The starting design is a 66-residue minibinder that lays its second and third helices, with nearby loops, against a mostly helical face of chorismate mutase from Candidatus Roizmanbacteria.

Target: MNQLTSYREEIDNIDRRLIQLLAKRFQIVKKVGVLKKQLGFPPLDKKRWKQVVADRLIIGNQVSLPAKFIMAIYDLIHKLALQIEKQP

Starting design: SDEELKEKIRKQLERFLELSKDNFDDDLKRRVAAEYDRLLEKVENGEDLEQIKEFLEYFEMFMENY

The predicted pose of the binder on its target:
Amino acid sequence: MNQLTSYREEIDNIDRRLIQLLAKRFQIVKKVGVLKKQLGFPPLDKKRWKQVVADRLIIGNQVSLPAKFIMAIYDLIHKLALQIEKQP
Amino acid sequence: SDEELKEKIRKQLERFLELSKDNFDDDLKRRVAAEYDRLLEKVENGEDLEQIKEFLEYFEMFMENY
Repeated sequence: MNQLTSYREEIDNIDRRLIQLLAKRFQIVKKVGVLKKQLGFPPLDKKRWKQVVADRLIIGNQVSLPAKFIMAIYDLIHKLALQIEKQP
Repeated sequence: SDEELKEKIRKQLERFLELSKDNFDDDLKRRVAAEYDRLLEKVENGEDLEQIKEFLEYFEMFMENY
């Protein structure tokens, strides 16, 4: 087994875990949306989201991920989360 | 210069803490302050200067848009 094939397999395995973690995250977001409806809360919580983004920018910087990349990923995550929370 | 970058770091932290009075919990504020102290130490040592400049640019954008 050459080293390139080995690295590609490691990346493939990491990507499968990433997809599974994202799916789990949005399953929890759906449960949050249901609970918010039961309690009469709106789906968007700007204060909470600001805390999330600030925290993830810090974490990303500590592991040398570019801040532009972290902001782009969490922008996409936010859009899907809001879409899921707004579902009837 | 390194001294200009350190001053940007200090001023940006001050603005974050002022912005965050009623918006962010105390744990997050402490962790942001700790990160900015770490950035100051890295600038003092000449380490990761371009990464630090990029982080400051995007954290500033975050504060301005949120």

The binder's F55, Y58, F59 and F62 cover a largely nonpolar patch that includes target V53, A54, L57, I58, A67 and M71. Alongside, binder R31 forms a salt bridge with target D55, and binder E35 hydrogen-bonds to target N61 and Q62. All structures and binding effects here are predictions and may be mistaken.

The first mutant changes F to M at position 55 of the binder, where the third-helix ring rests on target L57, I58 and N61. It is superior by the score and becomes the running best. M55 trades target I58 for A67, while binder F16 takes up contact with target I58. A long, flexible chain may fit here more easily than a rigid ring.

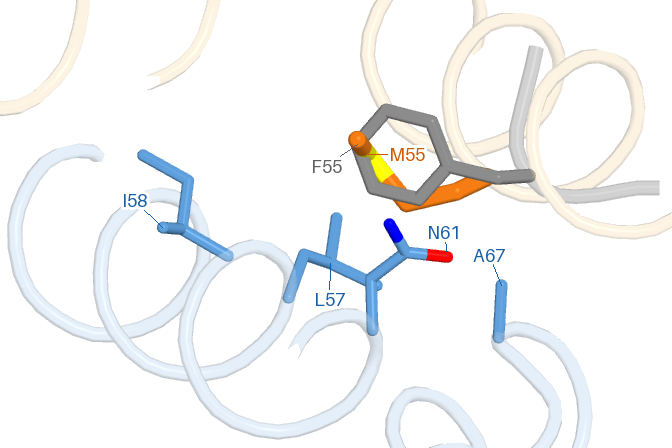
F to M at position 55, with the old side chain gray, the new one orange, and target L57, I58, N61 and A67 blue. Only one of the repeated predictions is pictured each time, with dashes for its possible hydrogen bonds; only those that persist from model to model count as bonds in the text.

Next comes Q to R at position 51, replacing a third-helix glutamine that hydrogen-bonds to both backbone and side chain of target N61. The score is about level, so the change is not kept. Arginine retains the side-chain bond and touches target S64, perhaps an even trade.

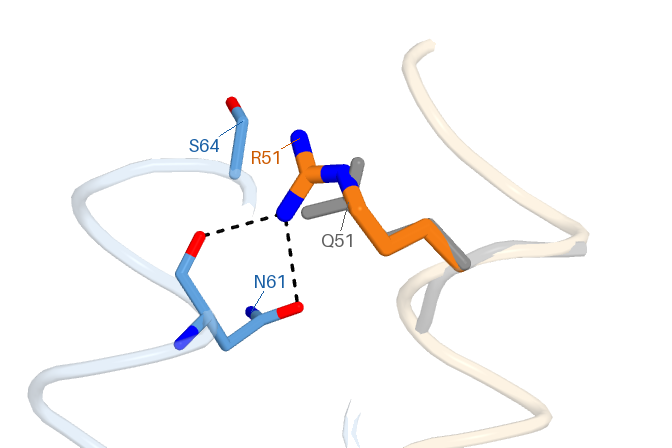
Q to R at position 51, beside target N61 and S64.

Y to R at position 66 replaces the binder's terminal residue, which in the running best lies against target K46, W49, K50 and H78. This mutant is inferior by the score. Arginine finds no lasting partner, probably lacking the ring's fit against those side chains.

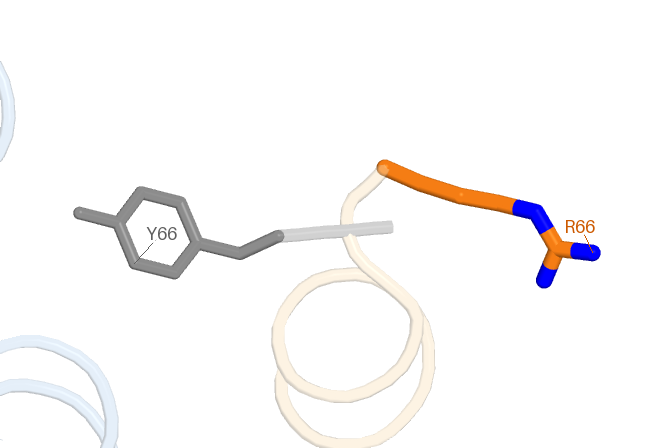
Y to R at position 66, with the old binder laid onto the new pose.

Two changes come together: N to W at position 23, in the first helix, and L to I at position 28, in the second. N23 only grazes target K47, K50 and Q51, while L28 contacts target Q51 and D55. By the score, the pair is far inferior. W23 meets target Q51 and A54, and the isoleucine keeps leucine's partners, so the contacts do not explain the drop.

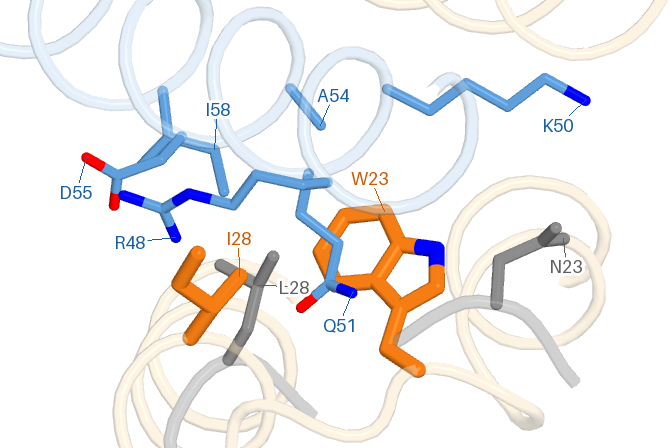
N to W at position 23 and L to I at position 28, near target Q51, A54 and D55.

Another mutant combines N to E at position 23, at the interface's edge, with F to E at position 59, whose ring covers target A54 and L57. It proves far inferior by the score, with no reliable placement on the target. Burying a charge against nonpolar residues is a plausible cause, though neither change is tested alone.

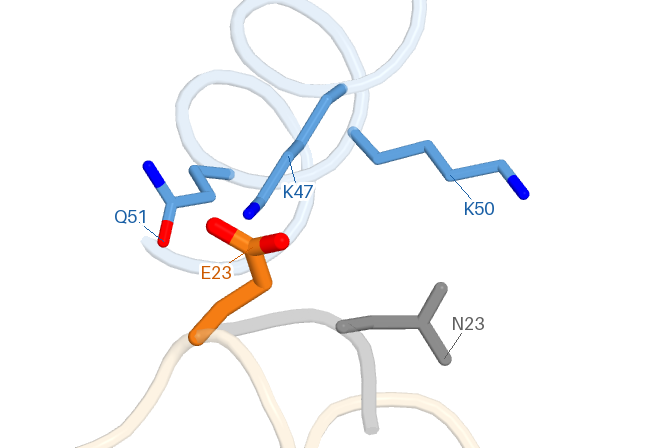
N to E at position 23, laid onto the earlier pose near target K47, K50 and Q51.

N to H at position 23 alters the same edge residue, now with F to M at position 62, where the ring contacts target W49, K50, V53 and M71. The result is inferior by the score. H23 remains peripheral, and M62 exchanges target W49 for A54. Lost aromatic packing may contribute, but the histidine cannot be ruled out.

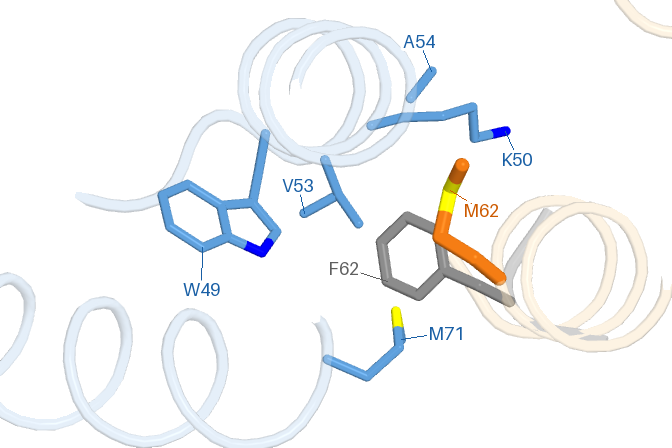
F to M at position 62, among target W49, K50, V53, A54 and M71.

F to G at position 24 is paired with E to R at position 54. The loop residue F24 sits on target Q51 and A54, while third-helix E54 skims target P66, A67 and K68. The score marks this mutant as far inferior. G24 hardly reaches target Q51, and R54 only brushes target A67. Glycine may loosen the loop and leave a gap, and arginine may be repelled by target K68.

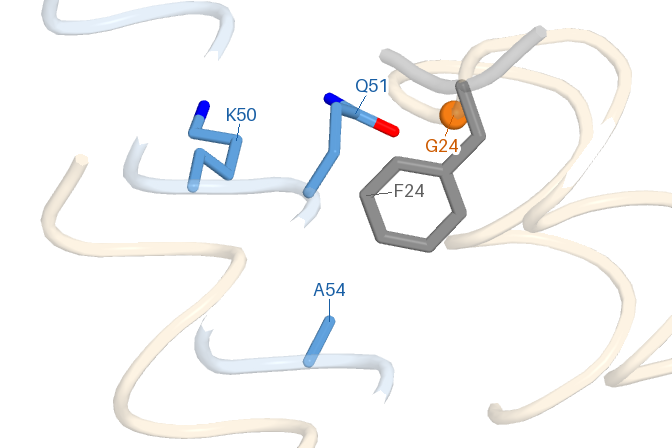
F to G at position 24, beside target K50, Q51 and A54.

On its own, F to V at position 24 replaces that same ring over target Q51 and A54. The mutant is far inferior by the score, and its docking is uncertain. Short, branched valine probably cannot fill the space the ring occupies.

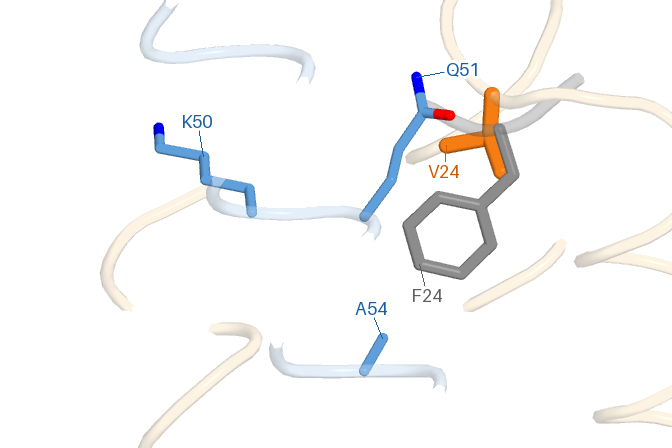
F to V at position 24, beside target K50, Q51 and A54.

L to A at position 28 comes with M to S at position 55. The leucine touches target Q51 and D55, the methionine target L57, N61 and A67. Together they are far inferior by the score. No dependable pose emerges, plausibly because both helices lose nonpolar bulk at once.

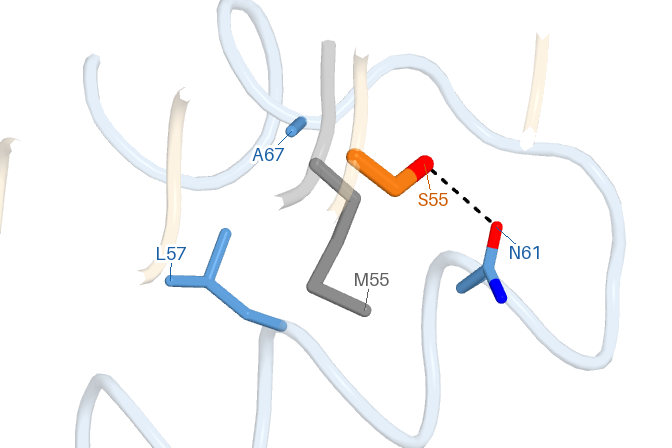
M to S at position 55, near target L57, N61 and A67.

In the third helix, Y to F at position 58 joins F to H at position 62. Y58 lies on target A67, K68 and M71, and F62 on target W49, K50, V53 and M71. This mutant is inferior by the score. F58 keeps tyrosine's partners, while H62 hydrogen-bonds to the backbone of target K50 and swaps target W49 and M71 for A54 and L57. The smaller, more polar ring may suit this patch less, though either change could be responsible.

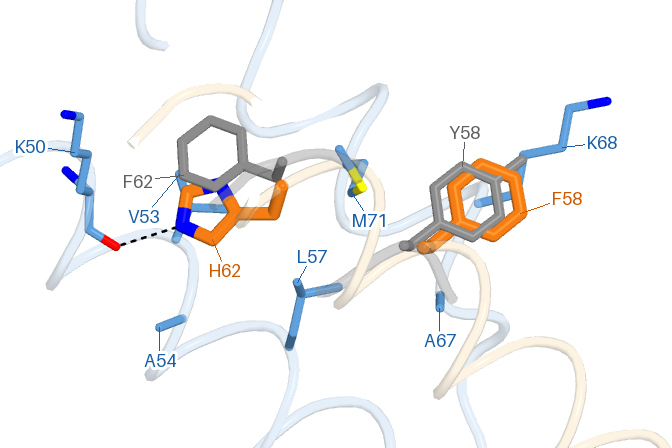
F to H at position 62 and Y to F at position 58, near target K50, V53, A67 and M71.

E to Y at position 35 replaces a second-helix glutamate that leans on target I58 and hydrogen-bonds to target Q62. By the score it is far inferior, and the complex cannot be modelled confidently. Tyrosine may be unable to reproduce glutamate's polar contact.

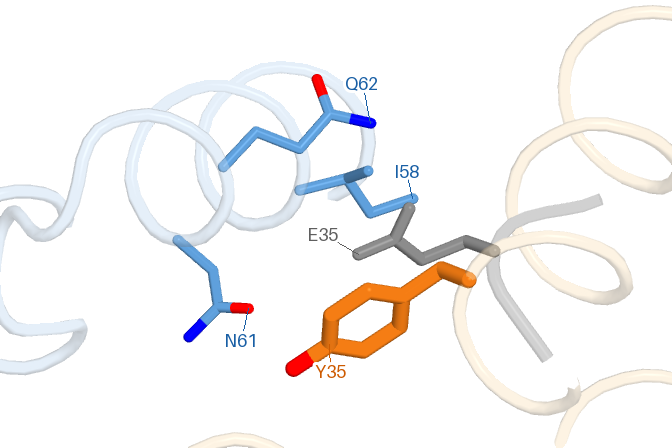
E to Y at position 35, beside target I58, N61 and Q62.

N to S at position 23 accompanies Y to D at position 66. The asparagine skims target K47, K50 and Q51, and the tyrosine rests on target K46, W49, K50 and H78. The pair comes out inferior by the score. S23 stays marginal, and D66 holds no stable contact despite the nearby lysines. Since neither charge settles at position 66, the ring's broad surface is probably what matters there.

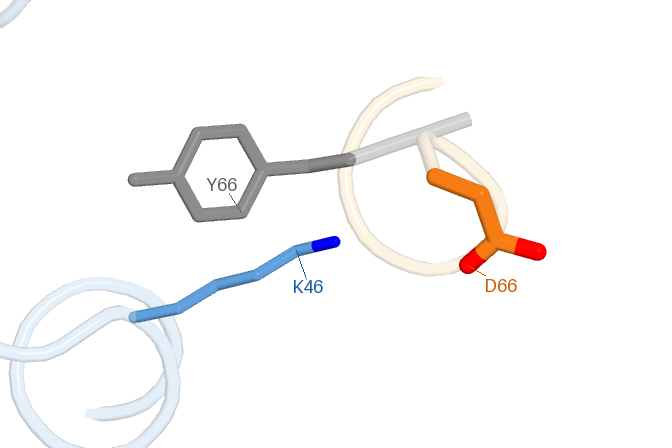
Y to D at position 66, near target K46, with the old binder laid onto the new pose.

The second helix takes L to M at position 28 and R to K at position 31. L28 touches target Q51 and D55, and R31 makes the salt bridge to target D55. Superior by the score, this mutant becomes the running best. Lysine preserves the bridge, M28 adds target A54, and binder N23 and D25 gain hydrogen bonds to target K50 and Q51, respectively. Methionine's longer reach may help seat the neighbouring loop, but the two changes cannot be separated.

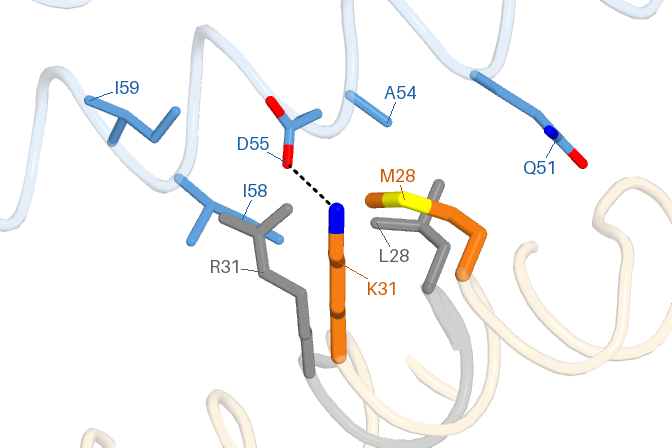
L to M at position 28 and R to K at position 31, near target Q51, A54 and D55.

Q to R at position 51 returns, now with M to F at position 55. The glutamine hydrogen-bonds to target N61, and the methionine contacts target L57, N61 and A67. The combination is inferior by the score. R51 loses the bonds and only grazes target S64, while F55 trades target A67 back for I58. The earlier single changes point to phenylalanine as the likelier cause, although arginine sits differently here.

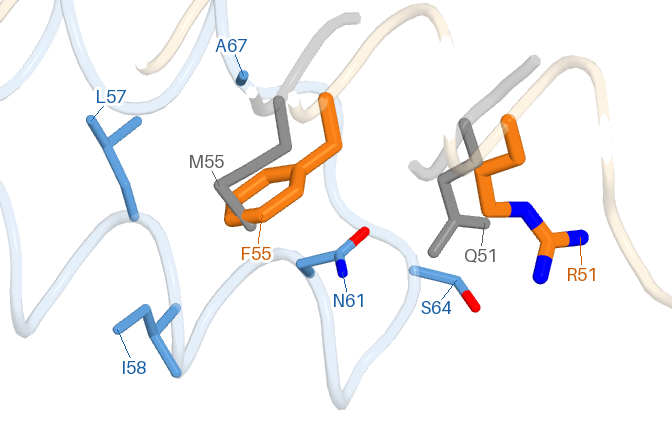
M to F at position 55 and Q to R at position 51, near target L57, I58, N61, S64 and A67.

F to L at position 24 is combined with L to I at position 39. F24 now covers target K50, Q51 and A54, while second-helix L39 scarcely reaches target N61. By the score the mutant is superior, and both changes enter the running best. L24 keeps the ring's partners and I39 remains peripheral. Binder E35 gains a hydrogen bond to target N61, and the backbone of binder N23 gains one to target Q51 as binder D25 loses one. Leucine may supply the reach that valine and glycine lack with less bulk than a ring, though position 39 could also contribute.

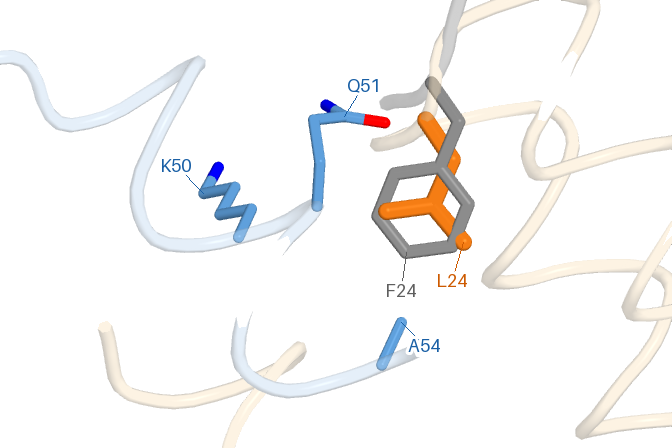
F to L at position 24, beside target K50, Q51 and A54.

Q to L at position 51 replaces the glutamine that hydrogen-bonds to target N61 and touches target S64. The score is essentially unchanged, and glutamine stays. Leucine keeps only the S64 contact, while binder E54 gains a hydrogen bond to the backbone of target K68. The glutamine's bonds appear to be replaceable.

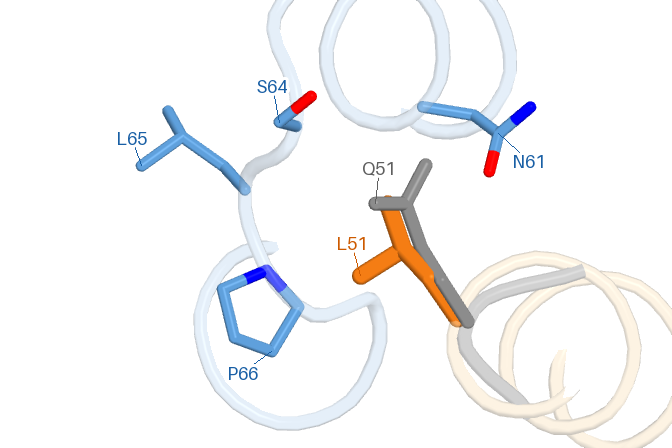
Q to L at position 51, near target N61, S64, L65 and P66.

E to L at position 35 comes with E to A at position 54. E35 rests on target I58 and hydrogen-bonds to target N61 and Q62, while E54 bonds to the backbone of target A67. This mutant is far inferior by the score, and its position on the target is unresolved. Neither new side chain can hydrogen-bond, a likely cause, though their shares of the loss are unknown.

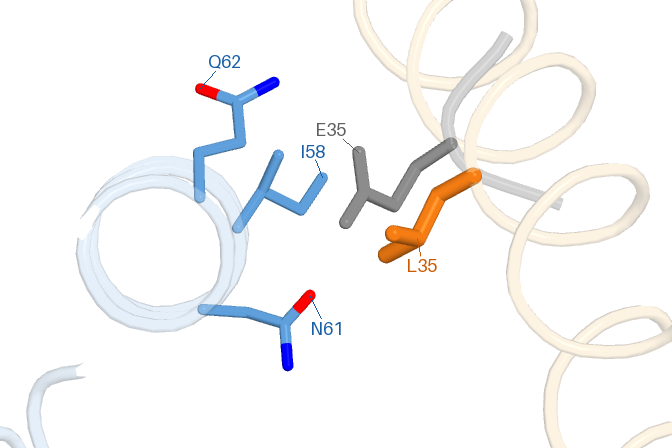
E to L at position 35, beside target I58, N61 and Q62.

The best design overall carries F to L at position 24, L to M at position 28, R to K at position 31, L to I at position 39 and F to M at position 55. It is far superior to the start by the score, and its interface is confidently predicted.

Final design: SDEELKEKIRKQLERFLELSKDNLDDDMKRKVAAEYDRILEKVENGEDLEQIKEMLEYFEMFMENY

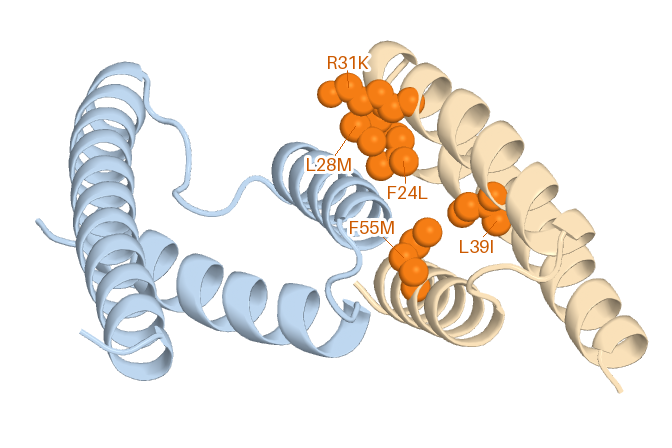
The final complex, with the target pale blue, the binder pale orange, and side chains that differ from the start as orange spheres.

The predictions favor a nonpolar third-helix face against target V53, A54, L57, A67 and M71, with methionine at binder position 55 and aromatic rings at 58, 59 and 62, followed by tyrosine at 66 against target W49 and H78. Over target Q51 and A54, they favor nonpolar chains with enough reach, such as leucine at 24 and methionine at 28. The preferred polar contacts are a positive residue at 31 facing target D55 and glutamate at 35 facing target N61 and Q62, while binder position 51 is more tolerant. They disfavor small residues at 24, charge at 66 and losing the glutamate at 35. On the weaker evidence of paired changes, they also argue against shrinking 28 and 55, placing a charge at 59, or replacing the phenylalanine at 62.